A binder to this site on the S-adenosylmethionine decarboxylase proenzyme from the Parcubacteria group faces a mixed chemical problem. The surface is mostly β-strand, with aromatic and aliphatic side chains lying beside histidines and carboxylates. Covering the nonpolar groups is favorable, but covering the polar ones costs them their water, so the binder has to supply replacement partners.

The target sequence is: MKKKFTKTHHIIFDAFDCNKKFLNDEKFILEILFEIPKIIKMRILSGPNLVRDYDKINPGITGFAIIDKSHISIHTFVKTREIYIDVFSCQKFDYQKIKKYLFSKLKVKPEKVETLEIKYPWEK

The starting binder, an 82-residue miniprotein, is: GPAYSIEVKVLRSDLSPEERRYVESFSKGLGAGFSAEDAMLLAAATARRILARFPDKSIEFEITVRNLRTGEARTLKRRSFR

Here is the predicted structure of the unmutated complex.
Amino acid sequence: MKKKFTKTHHIIFDAFDCNKKFLNDEKFILEILFEIPKIIKMRILSGPNLVRDYDKINPGITGFAIIDKSHISIHTFVKTREIYIDVFSCQKFDYQKIKKYLFSKLKVKPEKVETLEIKYPWEK
Amino acid sequence: GPAYSIEVKVLRSDLSPEERRYVESFSKGLGAGFSAEDAMLLAAATARRILARFPDKSIEFEITVRNLRTGEARTLKRRSFR
């Protein structure tokens, strides 16, 4: 039997050595969650929602939004100065526009960023 | 207080202790603004990130989403072998 999957496009953007004030600023994180859908021309269908993790050794913010058959997540880790951003979409989107925006927004150097550009299905 | 919890539990892996802490660090409580559907979608997104982050590792893990008011829970089980 032939399997058919809807292709999903996924960018991982992990930035290190970030400004702690940005990582701990709910308005800053929320701005990213509102701007990425505009950049990739997709509507927000649910959220964005944010939650703080005050009880962890490494506190931070988690944000999530549902967009057109897709979603965006952000996790910040303030003490270790890290932010992990995921964009998933069943529609193809311009990875370079997202990366350009995030470099500018976070003010991080390229050597402090790891990106992965993934296309599913990934049968695992 | 939180309405849902997400708990990430590694069952088997060849992850280092630090990599294991990274995976388990995604465990958290979710506020009242999160619906059950949003909580489940965030759990699924978390699972996809974990698998993508460690493409050369063998890992089996569960993510449990629990409604903290009712105790009702749903569990996603995922695995990847190198």

All structures and effects on binding described here, however reasonable they look, are computed predictions and have not been measured.

The starting binder uses two helices and the loop between them. From helix 1, Tyr22 and Phe26 rest on target Tyr84, with Phe26 also reaching His75. In the loop, Lys28 hydrogen-bonds to target Thr62 and His75, and Phe34 lies against Asn49, Val51 and Phe64. Helix 2 places Leu41 and Leu42 on target Phe64, Arg48 on Phe88, and Arg49 and Arg53 among the acidic residues. Each variant is built on the best design so far and compared with it.

S25G/R49Y is predicted to bind far worse. In the starting design, binder Arg49 forms salt bridges with target Asp14 and Asp86 and lies against Tyr84, while Ser25 only grazes target Phe77. The variant has no reliable binding geometry. Tyrosine cannot balance the carboxylates and glycine tends to destabilize a helix, so either mutation could contribute.

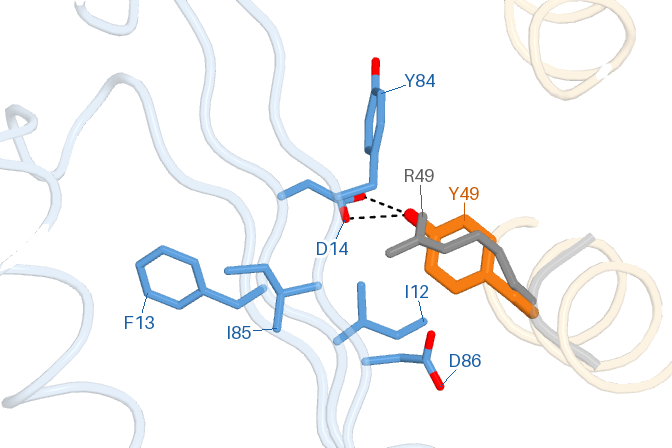
R49Y near target Asp14, Tyr84 and Asp86, with the old side chain in gray, the new one in orange and target residues in blue. Dashes in these pictures mark polar contacts in a single prediction; the text follows the consensus of the predictions, so the two can differ.

S25A/R49M is less likely to bind, by the model. The binder shifts: Met49 settles against target His75 and Asp86, Ala25 meets Phe77, and Ala45 and Arg53 gain contact with His71 and Ile12, respectively. Methionine keeps much of arginine's reach without its charge, and the added packing apparently fails to repay the lost salt bridges.

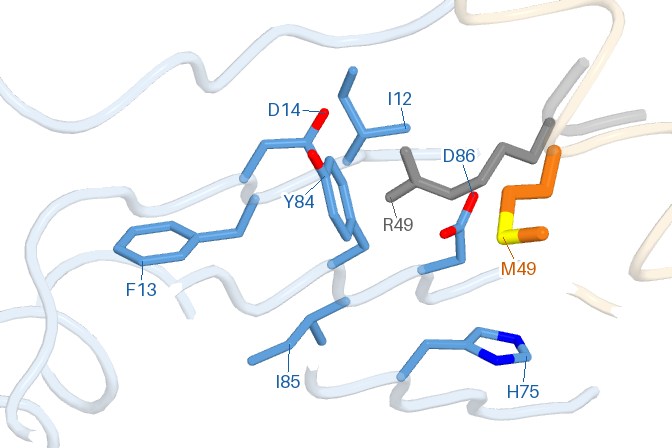
R49M among target Asp14, His75, Tyr84 and Asp86.

For F26Y/L42N, predicted binding is far worse, and the model cannot place the binder with confidence. Both mutations add polarity at packed positions. Binder Phe26, which sat on target His75 and Tyr84, gains a hydroxyl, and Leu42, which sat on Phe64, becomes an amide. Burying such groups without partners is a plausible cost.

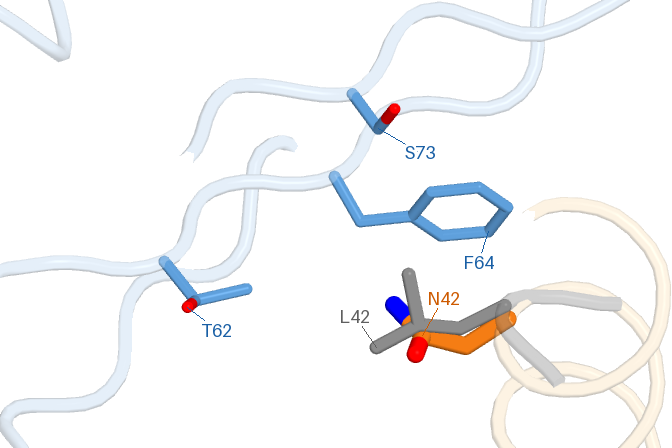
L42N beside target Thr62, Phe64 and Ser73, with the variant overlaid on the earlier design's pose.

R49F/R79K is much less likely to bind, by the model, and yields no dependable complex. Binder Arg79, on strand 3, has no steady contact with the target, and lysine preserves its charge. Suspicion therefore falls on position 49, where a phenyl ring offers nothing to pair with target Asp14 and Asp86.

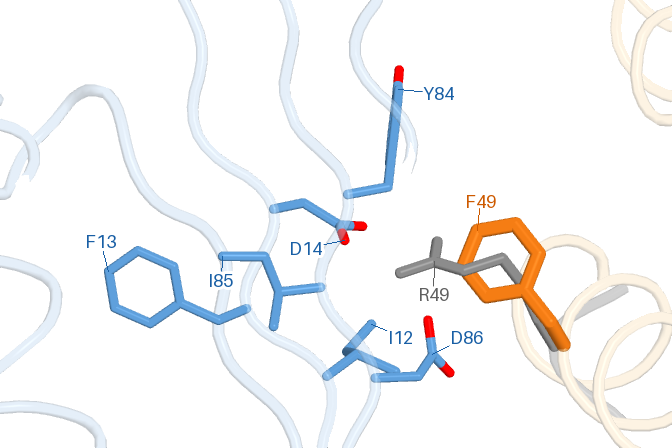
R49F near target Ile12, Asp14, Tyr84 and Asp86.

F26L/K28P is predicted to bind worse, with its placement uncertain. Leucine replaces the binder ring that lay on target His75 and Tyr84. Proline removes the amine that hydrogen-bonded to target Thr62 and His75, and also restricts the loop backbone. These effects cannot be separated here.

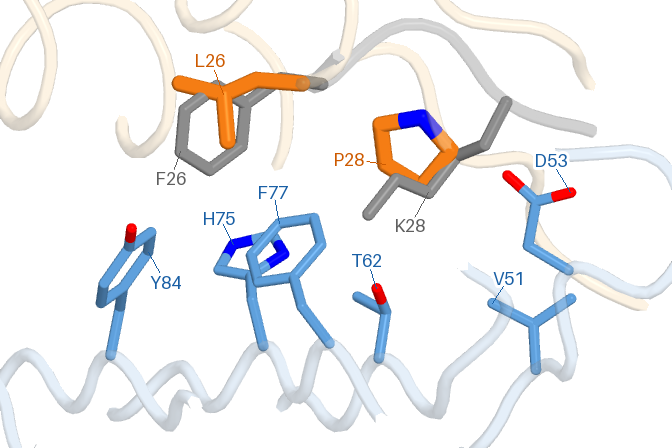
K28P and F26L near target Thr62, His75 and Tyr84, with the variant superposed on the earlier design's pose.

R48K/R49H is predicted to bind much worse, and no credible pose emerges. Lysine keeps the charge of binder Arg48 but lacks its flat guanidinium group, which may suit target Phe88. Histidine is shorter than Arg49 and mostly neutral, so it is probably a poor partner for target Asp14 and Asp86.

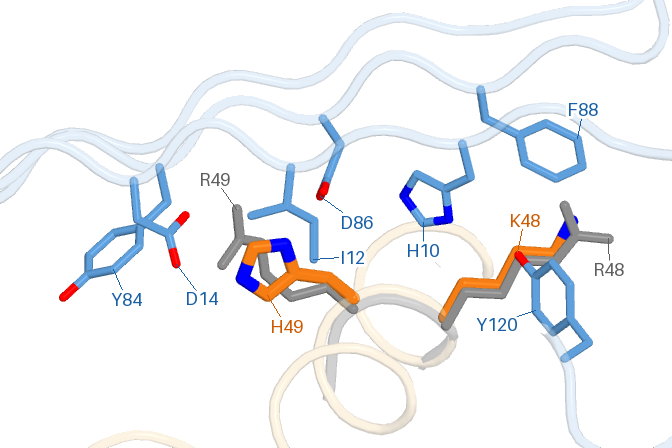
R49H and R48K near target Asp14, Asp86 and Phe88.

By the model, F26L/A45S is far less likely to bind. Binder Ala45, which lightly touched target His71 and Phe88, becomes more polar and less helix-favoring, while position 26 again gives up its ring beside His75 and Tyr84. The complex is too uncertain to show new contacts.

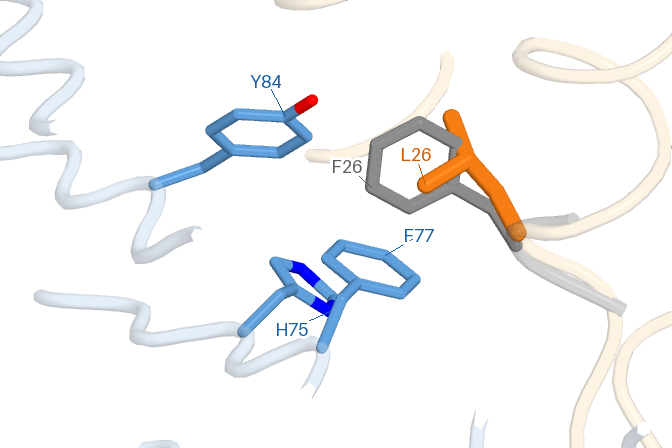
F26L by target His75, Phe77 and Tyr84, with the variant placed on the earlier design's pose.

F26L/R78Y is also predicted to bind far worse and finds no settled position. Binder Arg78 makes no lasting target contact, so the loss of Phe26 is the likelier cause, although an effect on the binder's fold is possible. The F26L variants together suggest that branched leucine cannot stand in for a flat ring against target His75 and Tyr84.

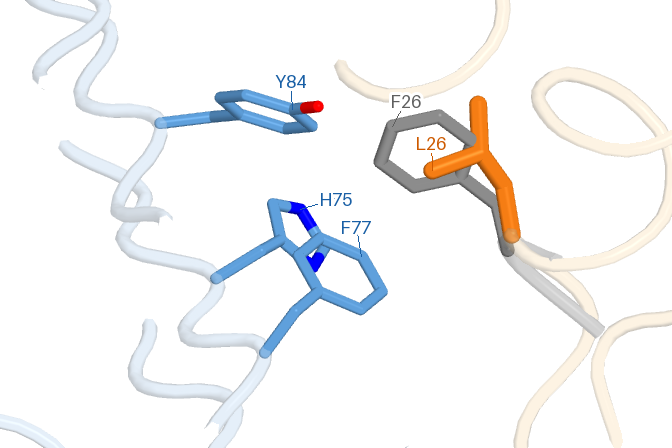
F26L overlaid on the earlier design's pose, with target His75, Phe77 and Tyr84.

D38Y/R49M is far less likely to bind, by the model, and lacks a trustworthy pose. A bulky ring replaces binder Asp38, which hydrogen-bonded to target Ser46, and the charge facing Asp14 and Asp86 is removed again. The drop exceeds that of S25A/R49M, so the mutation accompanying Met49 appears to matter too.

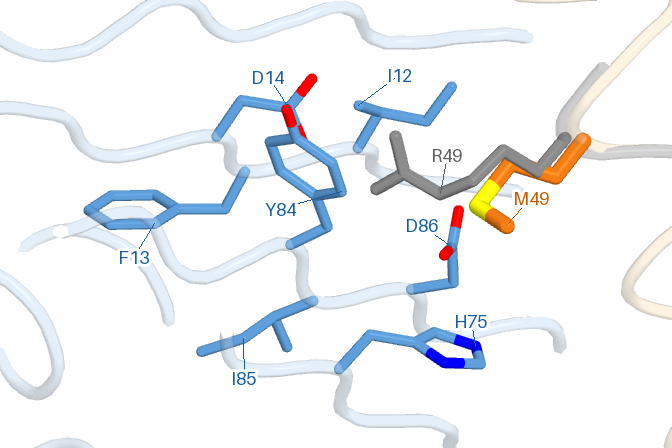
R49M near target Asp14, His75 and Asp86, with the variant set on the earlier design's pose.

L30R/G33E is predicted to bind better and becomes the best design so far. The mutated loop residues themselves touch little. Position 30 trades a slight contact with target Val51 for one with Arg52, and position 33 trades a backbone hydrogen bond to Asn49 for a slight contact with Val51. Elsewhere, binder Lys28 gains a salt bridge with target Asp53 and Tyr22 a hydrogen bond to Asp14, while Asp38 loses its bond to Ser46 and Arg49 its packing on Tyr84. The benefit may be indirect, arising from a small adjustment in how the binder sits.

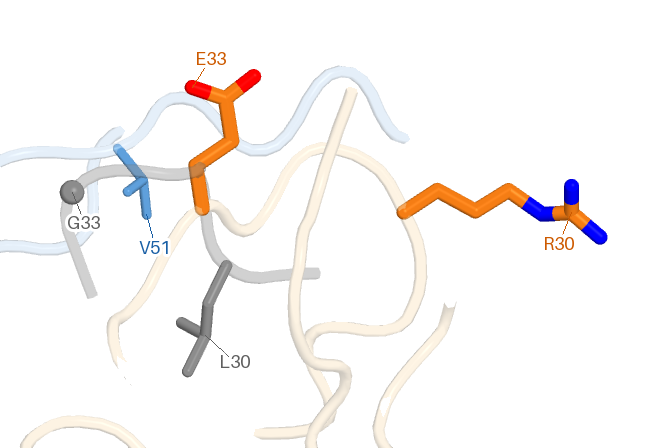
G33E and L30R with target Val51, the old binder overlaid on the new pose.

L41Y/R53M, built on this new background, is predicted to bind far worse, with no well-defined complex. Binder Leu41 fitted against target Phe64 and Ile66, where tyrosine may be too large. Methionine cannot maintain the salt bridges from binder Arg53 to target Asp14 and Glu114.

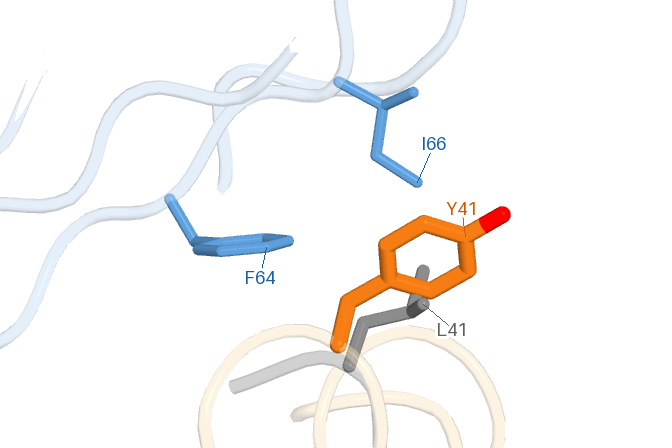
L41Y beside target Phe64 and Ile66.

S25A/R53Q is much less likely to bind, by the model, and its geometry is unresolved. Binder Ser25 now rests on target Phe77, a contact that alanine also made in an earlier variant. The more probable cause is Gln53, which can hydrogen-bond but has no charge to offer target Asp14 and Glu114.

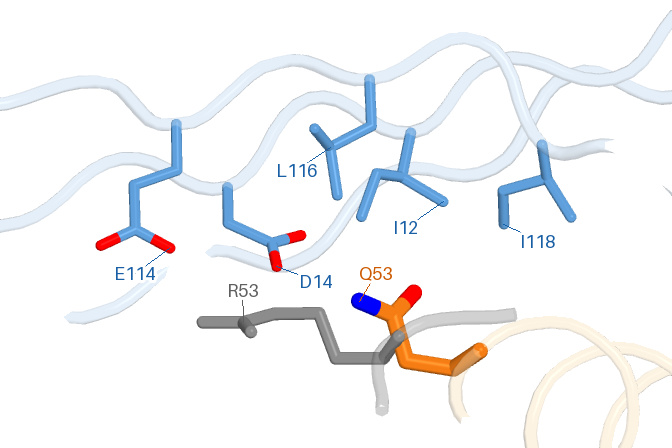
R53Q near target Ile12, Asp14 and Glu114.

With E33L/L41V, binding is predicted to be worse. Binder Leu33 only brushes target Val51 and Phe64, adding little to the glutamate's slight contact. Val41 keeps Phe64 but exchanges Ile66 for His71. Valine's low helix propensity or the loss of Glu33 may be responsible; the contacts do not decide between them.

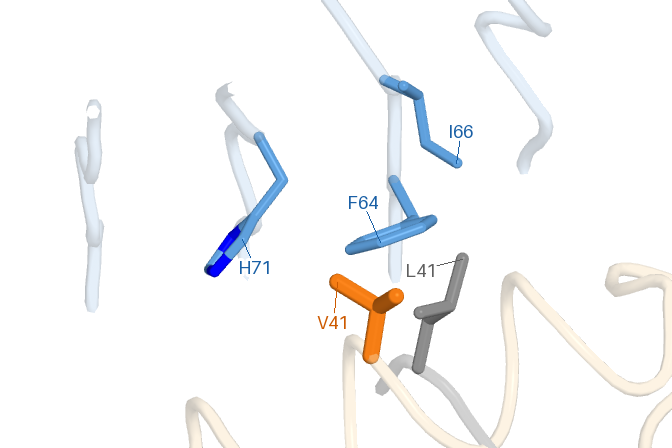
L41V with target Phe64, Ile66 and His71.

R30L/L41A is predicted to bind about as well as the best design so far, and is not carried forward. Binder Ala41 keeps target Phe64 but loses Ile66, so that contact appears dispensable. With Leu30 restored and again grazing Val51, several contacts revert to the starting pattern: binder Asp38 and Arg49 regain target Ser46 and Tyr84, while Tyr22 and Lys28 lose their bonds to Asp14 and Asp53. Binder Glu33 also gains packing on Asn49, and Ala52 leaves Ile118. Neither Arg30 nor Leu41 seems essential, although their effects could offset each other.

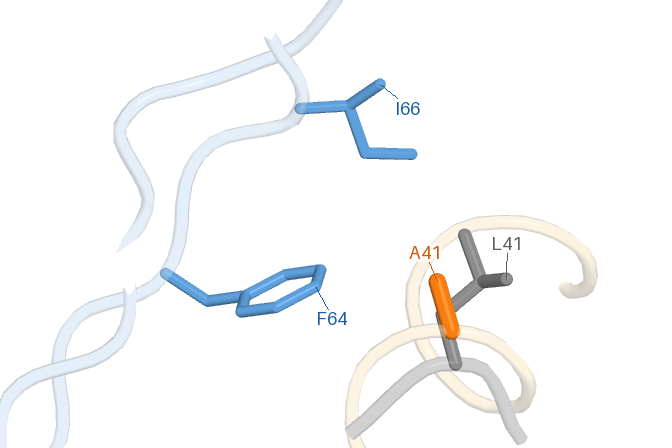
L41A next to target Phe64 and Ile66.

A32Y/A45R is far less likely to bind, by the model, which finds no convincing pose. Both binder alanines barely reached the target, Ala32 at Val51 and Ala45 at His71. Light contact need not mean spare room, and a long arginine on the face of helix 2 may hold the binder off the sheet.

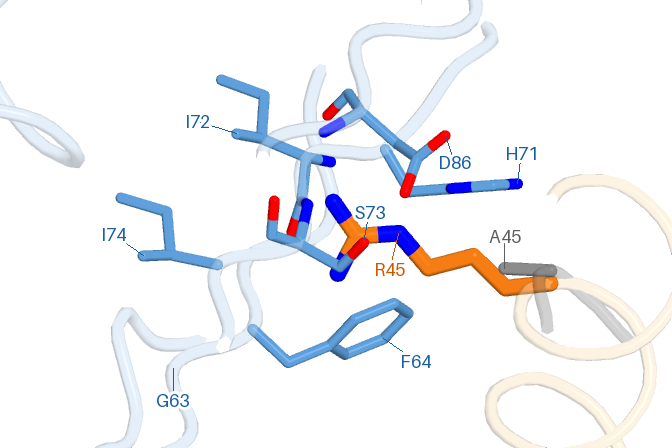
A45R near target Phe64, His71, Ser73 and Asp86, with the variant superposed on the earlier design's pose.

K28G/D38I is predicted to bind worse. Binder Lys28 had a salt bridge with target Asp53 and a hydrogen bond to Thr62, whereas glycine merely approaches Asp53. Binder Asp38 had a hydrogen bond to Asn49, whereas isoleucine only skims Ser46, Asn49, Phe64 and Ile66. New packing of binder Ala32 on Val51 and Arg49 on Tyr84 apparently does not replace these polar interactions.

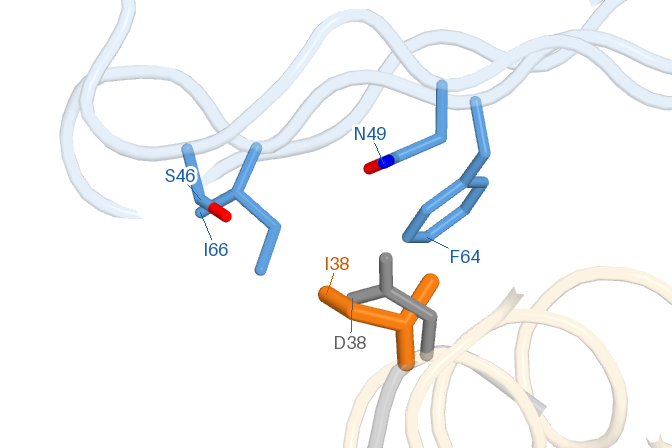
D38I among target Ser46, Asn49, Phe64 and Ile66.

Y22H/S25I is predicted to bind far better and becomes the best design so far. Binder His22 gives up the tyrosine's hydrogen bond to target Asp14, but keeps its packing on Tyr84, hydrogen-bonds to that residue and also contacts Phe16. Ile25 spans target Phe77 and Tyr84, where serine reached only Phe77. Binder Arg49 returns to Tyr84 while losing a hydrogen bond to the Ile85 backbone. Fuller coverage of this aromatic patch is a reasonable explanation, though neither mutation is tested alone.

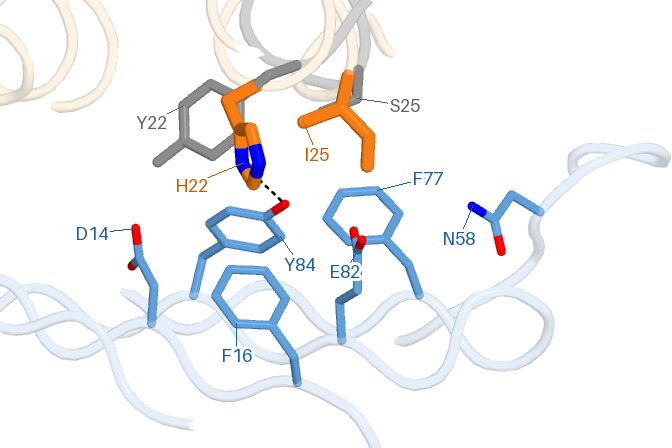
S25I and Y22H with target Asp14, Phe16, Phe77 and Tyr84.

A45S/R53Q, made on that design, is predicted to bind far worse. Binder Ser45 keeps the alanine's contact with target His71 and adds a hydrogen bond to it, and Asp38 gains contact with Phe64. Gln53 still rests on target Ile12, but the salt bridges to Asp14 and Glu114 are gone. Their loss is the most evident cost, consistent with the other replacements of Arg53, although Ser45 may contribute.

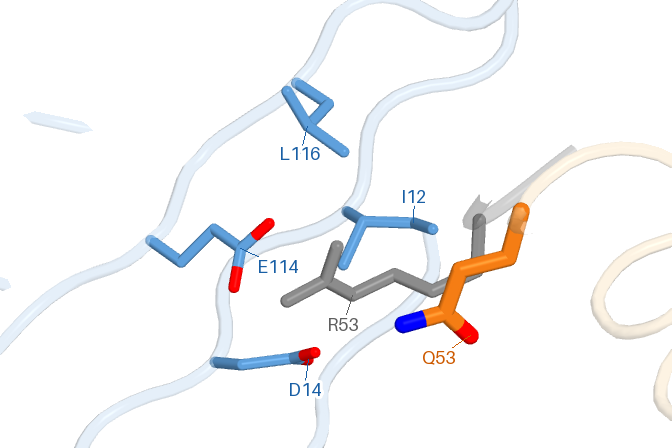
R53Q beside target Ile12, Asp14, Glu114 and Leu116.

The best design overall carries Y22H/S25I/L30R/G33E. It is predicted to bind far better than the starting design, and its interface is modelled with confidence.

Its sequence is: GPAYSIEVKVLRSDLSPEERRHVEIFSKGRGAEFSAEDAMLLAAATARRILARFPDKSIEFEITVRNLRTGEARTLKRRSFR

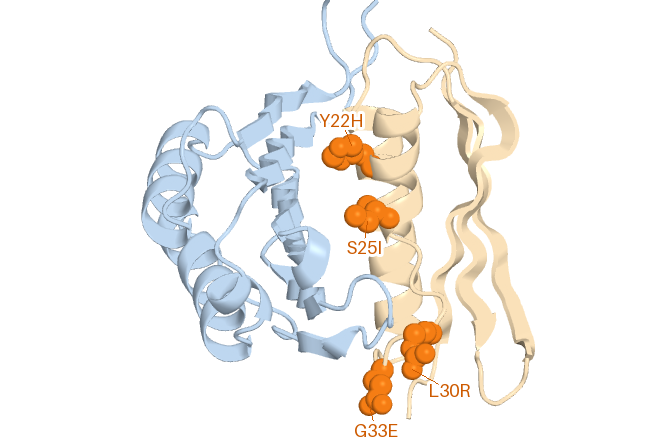
The final complex, with the target in pale blue, the binder in pale orange and the side chains that differ from the start as orange spheres.

The predictions favor a binder that pairs the target's acids and covers its aromatic rings. Binder positions 49 and 53 call for arginine, meeting target Asp14, Asp86 and Glu114 with charge and Ile12 with packing. On helix 1, the favored combination is His22, a branched nonpolar Ile25 and a flat Phe26, which surround target Tyr84 and extend to Phe16, Phe77 and His75. The neighboring Arg21 forms a salt bridge with target Glu82, although that position is untested.

In the binder's loop, the predictions favor Lys28 for target Asp53, Thr62 and His75, together with the Arg30/Glu33 pair. Arg30 reaches target Tyr54 in the final model, and Phe34 covers Asn49, Val51 and Thr62. Along helix 2, they favor retaining a hydrogen-bonding Asp38, a nonpolar Leu42, a small Ala45 and Arg48 against target Phe88, with leucine or possibly alanine at position 41.

The changes to avoid are neutral replacements of Arg49 or Arg53, replacement of Phe26 or Lys28, and bulky side chains at positions 41 and 45. Every variant carries paired mutations, so these preferences remain inferences, and are strongest where several variants agree.